# A helical minibinder against the ribonuclease P protein

The surface covered by this binder, on the ribonuclease P protein component from Mycoplasmatota, comprised a helix, the face of the neighbouring β-sheet and the loops around them. The helix and strands exposed a mix of hydrophobic and polar side chains, while the loops were rich in lysine and arginine. The binder was an 86-residue protein with three helices.

Target sequence: MQKKYRLQKNWDFQSIMASKKQVINKWLVLYYKESQSFKIGISIPKKFANAVSRNKIKRQTKAILRTLNLFNLKLRIVLIIRKEYIDAAFEEKVKFLKNIFNKLGGALANK

Starting binder: MSEEERRREFRRKKERLAELMAEILRNLKRLYGDEVDPEFFAREYRLFMRGIEEVPFSIAEEILDSALDFAEERLEEVLEELRRMQ

Predicted structure:
């Protein structure tokens, strides 16, 4: 049985964060690693929000990400939510996410 | 909270992360045996720690908190996988 398949199913954030490939803005920290397909995980530190708020913010953020056409990226991503993102209005969150993915595009182009 | 207190807490969290990573590794070895490479896990931990030392302390705190949350979730996933295989 292939161990690689099991590890992919369990999603290994440690390998992505160990890559040291990161993009940071005021609202978000993004770690990325090259992969055969697009995958993204969202982290909301427990000190910034209770469980109900974290679930709401995660769902809201996933909805925005779906509109950004990220599926062509061959990357695994960990997206860490910073304090200033949490209470921002929906339209501001869209702007913040577009900003960090624009910065990611710049970082990828400079390789 | 004082700067001194924040730095003590940061050190405690680093120790906690190391404990979680060791426990994850032990349980992955139970699942997969010799296909698990302990040196690979140790290297990834060191690279992660070196990386957070290269950013401002307030950002390093946020990254470490996130890593702790992921590690706790990862451990629970590995333990559940072990239970299913019994």
């Amino acid at each position: 049985m292939q161990k690689k398949y099991r590890l992919q199913k369990n999603w290994d954030f440690q390998s992505i964060m160990a890559s040291k490939k990161q993009v940071i803005n005021k609202w978000l920290v993004l770690y990325y690693k090259e992969s055969q397909s697009f995958k993204i995980g969202i982290s909301i530190p427990k000190k910034f929000a209770n469980a109900v708020s974290r679930n709401k913010i995660k769902r809201q953020t996933k909805a925005i990400l779906r509109t950004l056409n990220l599926f062509n990226l061959k990357l695994r991503i960990v997206l860490i939510i910073r304090k200033e993102y949490i209470d921002a209005a929906f339209e501001e969150k869209v702007k913040f996410l577009k900003n960090i993915f624009n910065k990611l595009g710049g970082a990828l182009a400079n390789k | 909270m004082s700067e001194e207190e924040r730095r003590r807490e940061f050190r405690r969290k680093k120790e906690r992360l190391a404990e979680l990573m060791a426990e994850i590794l032990r349980n992955l070895k139970r699942l997969y045996g010799d296909e698990v490479d302990p040196e690979f896990f140790a290297r990834e931990y060191r690279l992660f720690m070196r990386g957070i030392e290269e950013v401002p302390f307030s950002i390093a705190e946020e990254i470490l908190d996130s890593a702790l949350d992921f590690a706790e979730e990862r451990l629970e996933e590995v333990l559940e996988e072990l239970r299913r295989m019994q």

None of these binders was made or assayed, so every structure and binding effect is a prediction. Each mutant was built on the current lead and compared with it, beginning with the starting binder. Target residues are labelled as such, and all others belong to the binder.

## The flanks of helices 1 and 3

For Y32F, the predicted call was no real change in binding. In helix 1, Y32 had rested against target K3, whereas F32 lay against target L7. Elsewhere, M21 and F41 picked up target W11, and F70 reached target M17. The tyrosine hydroxyl appeared dispensable, but the added contacts brought no net benefit, and Y32 was kept.

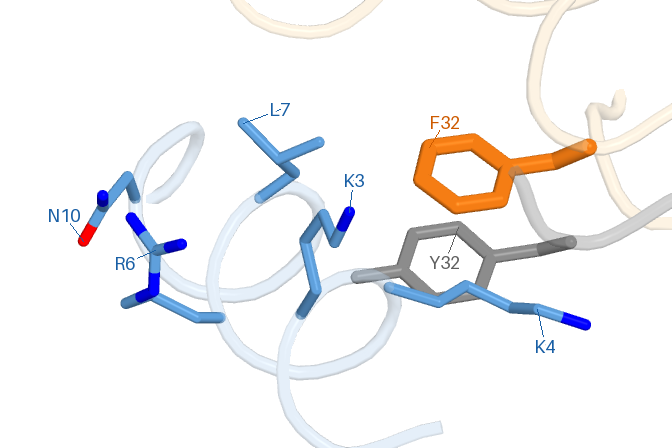
Y32F beside target K3, K4, R6, L7 and N10, with the old side chain in gray, the new one in orange and target residues in blue. Throughout, dashed lines are the polar contacts of just the one model drawn; the description keeps to bonds found in a majority of the models.

Mutant R74L was predicted to be affinity-lowering. R74, in helix 3, had only grazed target L7, W11 and F13, while leucine settled against target N10 and W11. M21, F40 and F41 also met target W11, but M21 lost its packing against target Q14, as did E44 against target S15. Those losses along the target helix may have outweighed the gains, and R74 stayed.

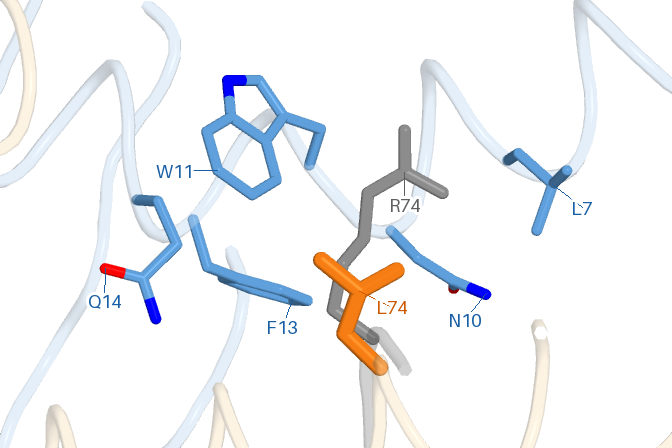
R74L with target L7, N10, W11, F13 and Q14.

E61T was expected to leave the binder about as potent as the current lead. Glutamate and threonine at this helix 3 position both made only glancing contact with target K47. With no salt bridge to lose, the negative charge probably mattered little. The substitution was not kept.

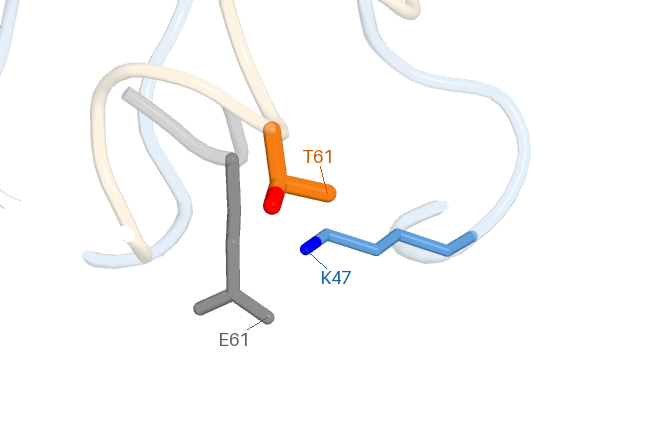
E61T next to target K47.

## Helix 3 along the target sheet

The predicted call on I59W was a large loss of binding. I59 had sat against target I24 in the sheet and target R82 in a loop, and the tryptophan mutant could not be placed reliably on the target. The likeliest reading was that a site suited to a compact, branched side chain had no room for an indole ring. I59 was retained.

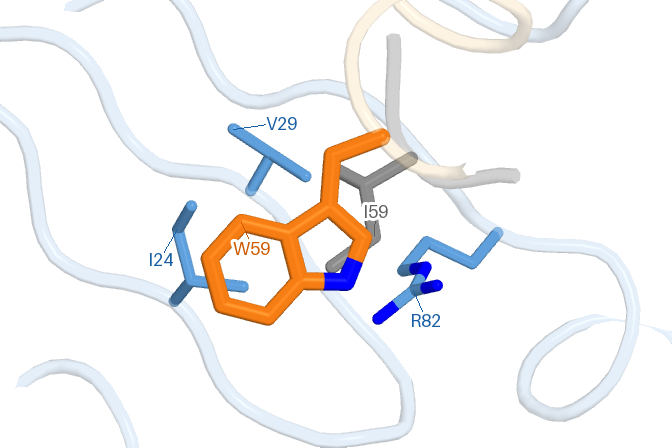
I59W among target I24, V29 and R82.

Mutant E62R was computed to be strongly affinity-lowering. E62 had formed a salt bridge with target R82, and no dependable binding arrangement emerged once its charge was reversed. Arginine would both remove that attraction and bring positive charges together, and either effect could have contributed. The lead kept E62.

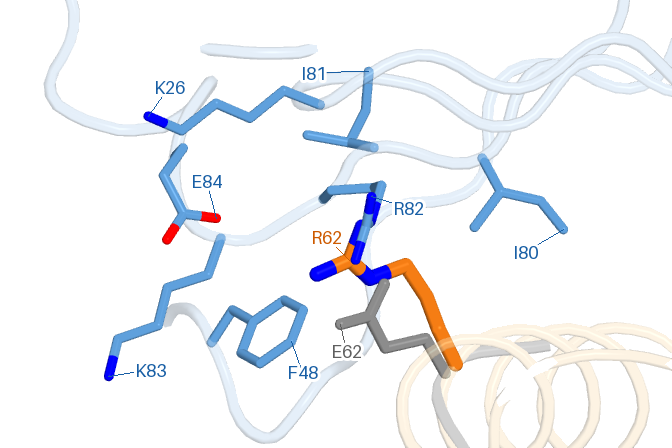
E62R laid onto the earlier design's pose, near target K26, I80, R82, K83 and E84.

P56G+S66A left the modelled binder roughly as potent as the current lead. Loop position 56 had no persistent target contact as either proline or glycine. In helix 3, alanine gave up the hydrogen bond from S66 to target S43 but still rested on target I80, and Y32 gained contact with target Y5. The hydrogen bond therefore looked expendable, although neither substitution was examined alone. Neither was carried forward.

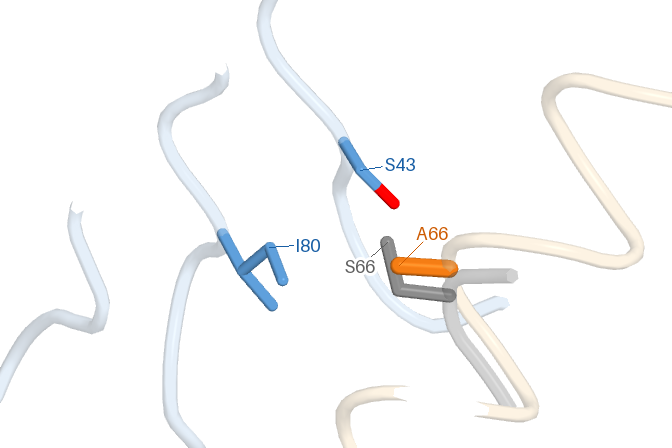
S66A with target S43 and I80.

## The target helix and the lysine-rich loops

For F48D, the prediction was sharply reduced binding. F48 had projected from helix 2 onto M17 of the target helix, and the aspartate mutant gave no trustworthy complex. A short, charged side chain would forfeit that nonpolar contact and be costly to shield from water, which plausibly explained the loss. The mutant was dropped.

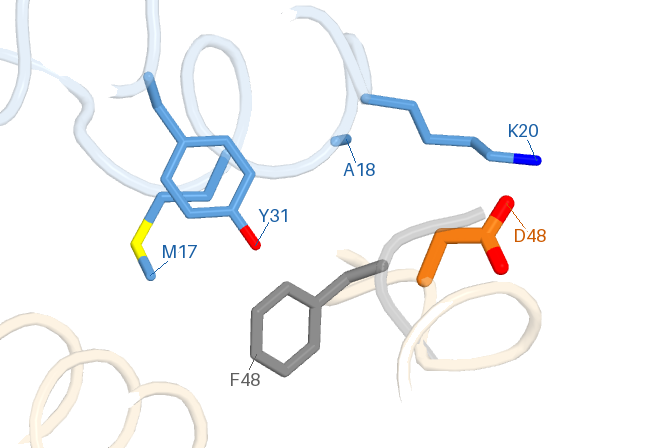
F48D laid onto the earlier design's pose, with target M17, A18, K20 and Y31.

Mutant D65N was predicted to be affinity-preserving. Neutralizing this helix 3 residue removed its salt bridge to target K47 and left it without a regular partner. The bridge from E72 to target K46 also disappeared, while R74 came to rest on target N10. These lysine pairings apparently counted for little, as is common when ion pairs are exposed to water. The lead was unchanged.

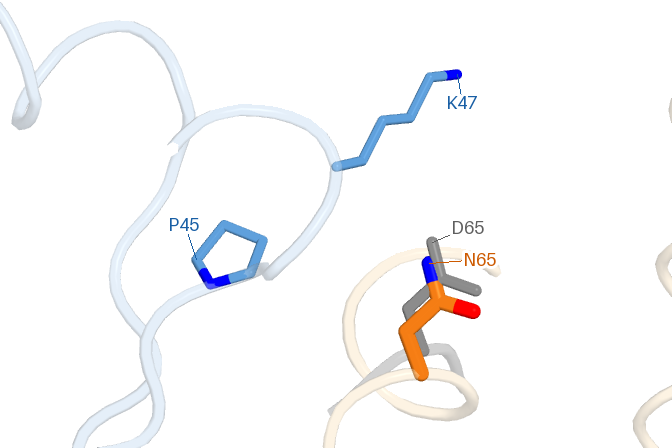
D65N beside target P45 and K47.

F70M was expected to render the binder more potent than the current lead. From helix 3, F70 had contacted target W11, F13, S43 and V78. Methionine exchanged target W11 for target M17 and kept the others, and E44 gained a salt bridge to target K33. A flexible hydrophobic chain may have fitted between the target's helix and sheet more easily than a rigid ring. The F70M mutant became the current lead.

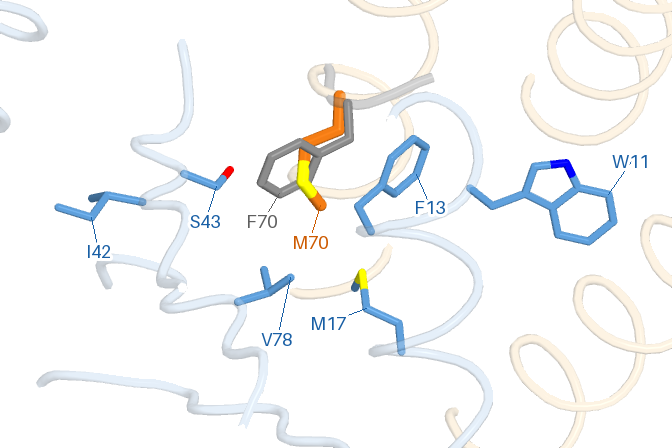
F70M among target W11, F13, M17, S43 and V78.

The predicted call on F48N was a steep drop in binding. Where phenylalanine had covered target M17, asparagine left the binder without a credible placement. Because asparagine is neutral, the earlier aspartate result probably reflected more than charge: both side chains were small and polar at a site facing nonpolar surface. The substitution was rejected.

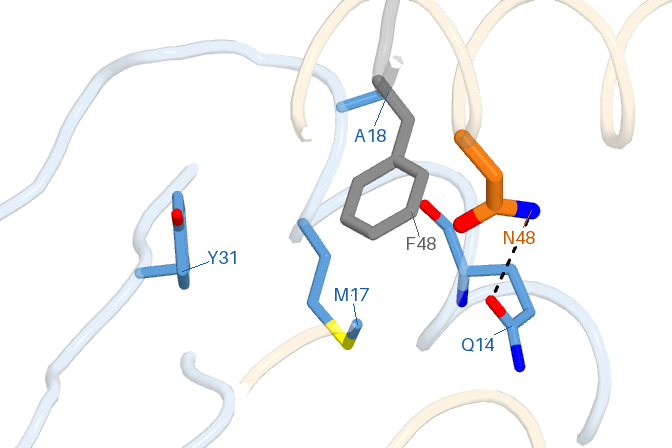
F48N with target Q14, M17, A18 and Y31.

Mutant M21N was computed to be affinity-preserving. M21, in helix 1, had leaned on target Q14, and asparagine hydrogen-bonded to the same residue instead. The bridge from E44 to target K33 was lost. Glutamine offers both a short hydrocarbon stretch and an amide, which may be why either kind of partner served. M21 remained in the lead.

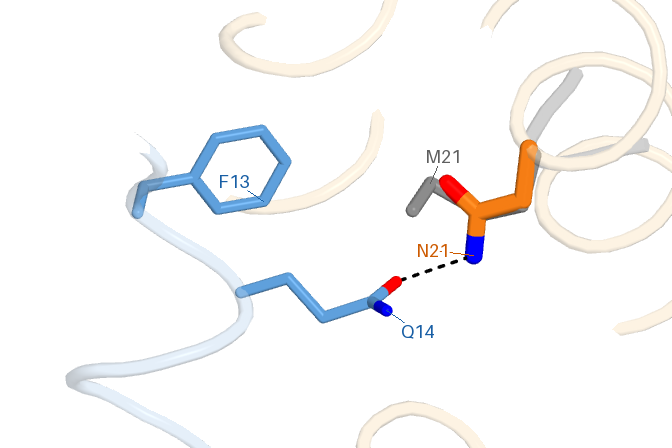
M21N beside target F13 and Q14.

A71L+E77D rendered the modelled binder less potent than the current lead. In helix 3, A71 had just brushed target F13, whereas leucine pressed against target W11 and Q14. Shortening E77 removed its faint contact with target N10, and the bridge from E44 to target K33 was again absent. Leucine may have crowded the target helix, or aspartate may have weakened the binder's own helix, but the contacts did not settle the cause. Both substitutions were discarded.

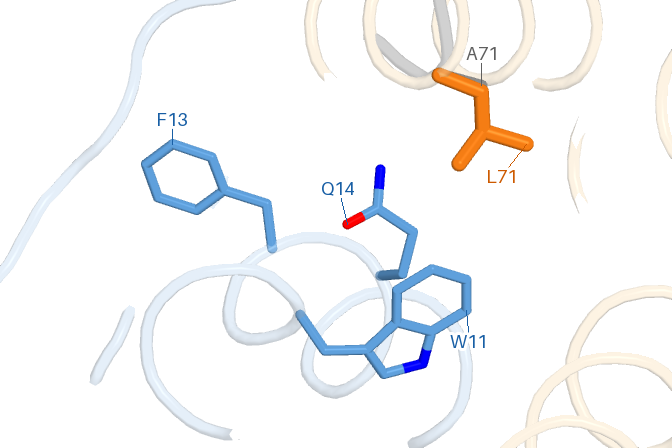
A71L with target W11, F13 and Q14.

For F48L+E72R, the predicted call was much weaker binding. Leucine still touched target M17, but R72 lost the salt bridge that glutamate had made with target K46 and found no lasting replacement. The binder shifted on the target, separating E35 from target K3 and E44 from target K33. Repulsion from the basic loop, a poorer fit of branched leucine, or both could have been responsible. The pair was not kept.

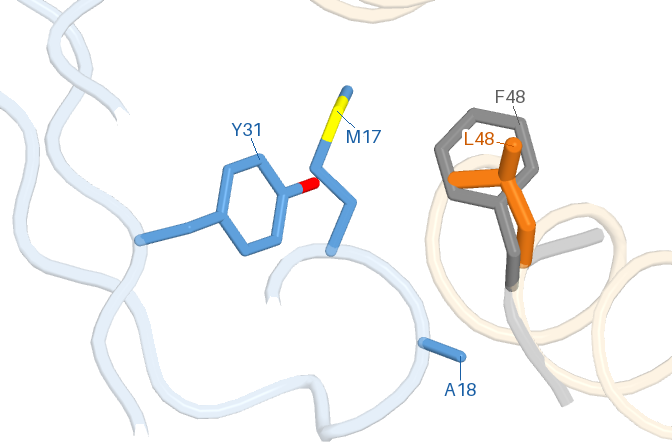
F48L near target M17, A18 and Y31.

Mutant R50E+V55L was predicted to be affinity-enhancing. R50, in helix 2, had made no consistent target contact, whereas E50 formed a salt bridge with target K20, and L47 also came against that lysine. In the following loop, V55 had skimmed target Q22 and I24, and L55 skimmed target Q22 and Y31. The gain came despite loss of the bridge from E44 to target K33. Charge complementarity was the more evident explanation, but neither substitution was isolated. Both joined F70M in the current lead.

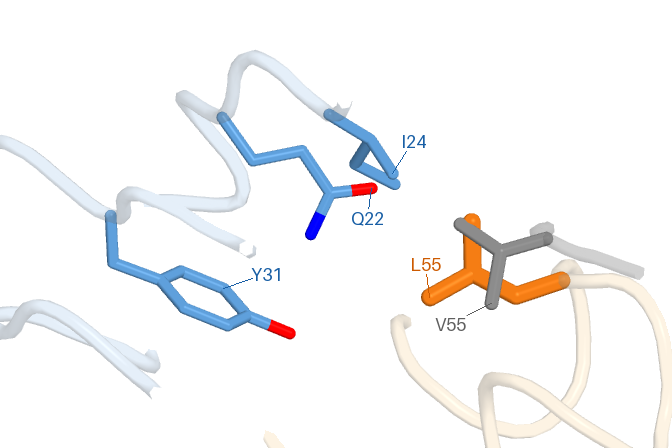
V55L beside target Q22, I24 and Y31.

G51D+D69W was expected to make the binder far less potent than the current lead. G51, in helix 2, had lightly touched target K20. D69, in helix 3, had lain against target K46 and hydrogen-bonded to its backbone. The mutant had no reliable bound structure. Tryptophan could not accept that hydrogen bond, and aspartate added bulk and charge where there had been no side chain, so either might have done the damage. Neither was retained.

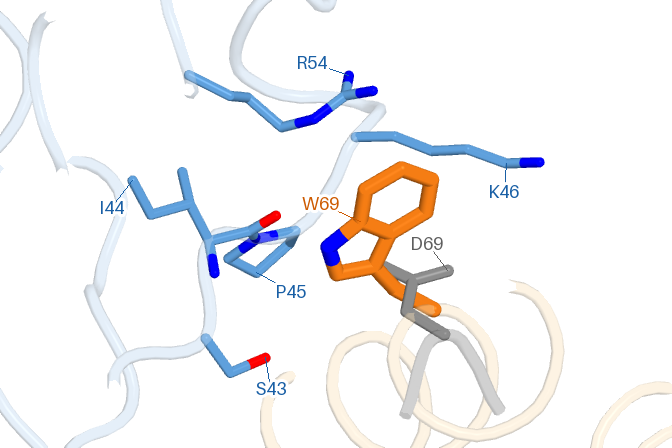
D69W with target S43, I44, P45, K46 and R54.

The predicted call on F48M was enhanced binding. Phenylalanine had packed against target M17, while methionine extended across target F13, Q14 and M17. Its neighbours adjusted too: M21 gained target F13, and I52 met target M17 as M70 released it. Together with the aspartate, asparagine and leucine mutants, this suggested a site that favored a hydrophobic side chain, particularly an unbranched one able to follow the target helix. F48M was carried into the current lead.

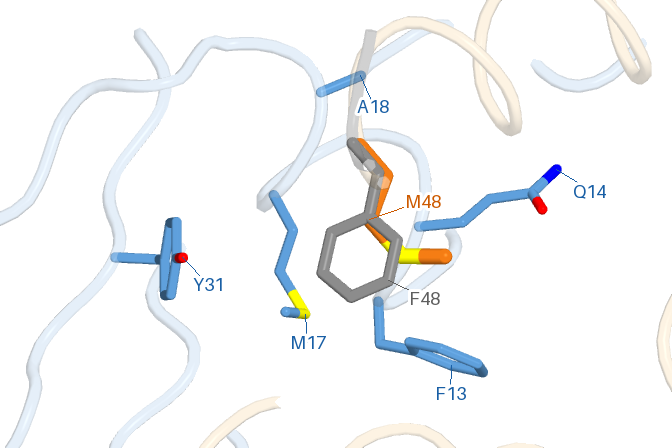
F48M among target F13, Q14, M17, A18 and Y31.

## The rim of the interface

Mutant E72D was computed to be affinity-preserving. The shorter acid in helix 3 reduced the salt bridge with target K46 to a marginal contact while keeping the negative charge. As with D65N, a direct pairing with this loop's lysines seemed unnecessary. E72 stayed.

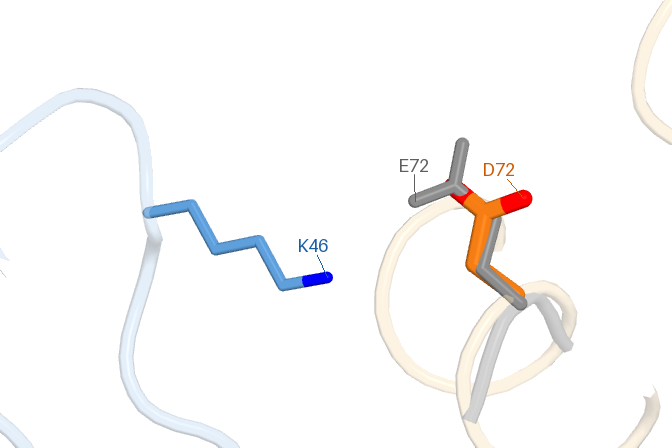
E72D next to target K46.

Y32M left the binder about as potent as the current lead in the predictions. In this background, Y32 in helix 1 had no stable target contact, and methionine only grazed target Y5. This agreed with Y32F in suggesting that the position contributed little, and the substitution was not adopted.

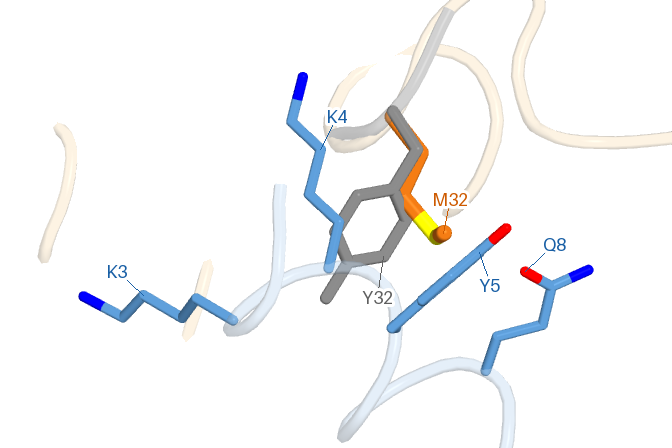
Y32M near target K3, K4, Y5 and Q8.

## The interface as a whole

The best design was F48M+R50E+V55L+F70M. It was predicted to bind far better than the starting binder, and its interface was modelled with confidence.

Final binder: MSEEERRREFRRKKERLAELMAEILRNLKRLYGDEVDPEFFAREYRLMMEGIEELPFSIAEEILDSALDMAEERLEEVLEELRRMQ

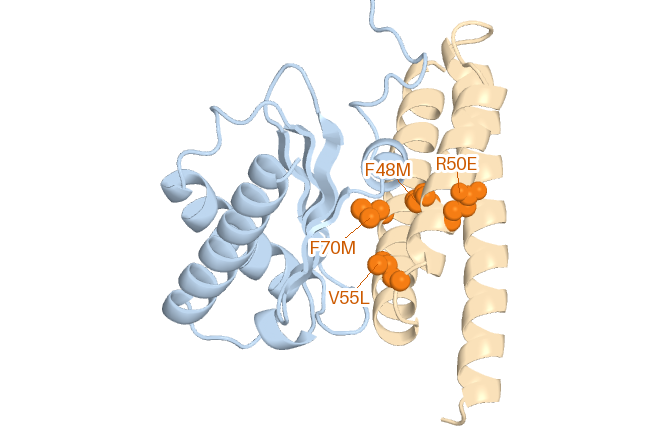
The whole final complex, with the target in pale blue, the binder in pale orange and the side chains that differ from the start as orange spheres.

The predictions favored a flexible hydrophobic centre. M48 lay on target F13, Q14 and M17, and M70 on target F13, S43 and V78, and each methionine improved on phenylalanine as a single substitution. M21, F41, L47 and I52 added packing along the target helix, while I63 covered target V29, Y31 and I80 in the sheet. Of these supporting residues, only M21 was varied.

Around that centre, the predictions favored acidic side chains facing the target's basic loops. The clearest case was E62 opposite target R82. E50, which joined E54 at target K20, and D69, at the backbone of target K46, also looked worth keeping, although that evidence came from paired substitutions. Positions 21, 32, 56, 61, 65 and 66 tolerated the replacements tried, and position 72 accepted a shorter acid.

The predictions disfavored small polar or charged residues at position 48, a bulky ring at 59 and a positive charge at 62, and less severely leucine at 74. The pairs F48L+E72R, G51D+D69W and A71L+E77D were also unfavorable, and extra packing on target W11 never came with a gain. Overall, the modelled target preferred adaptable nonpolar side chains over its helix and sheet, bordered by negative charge.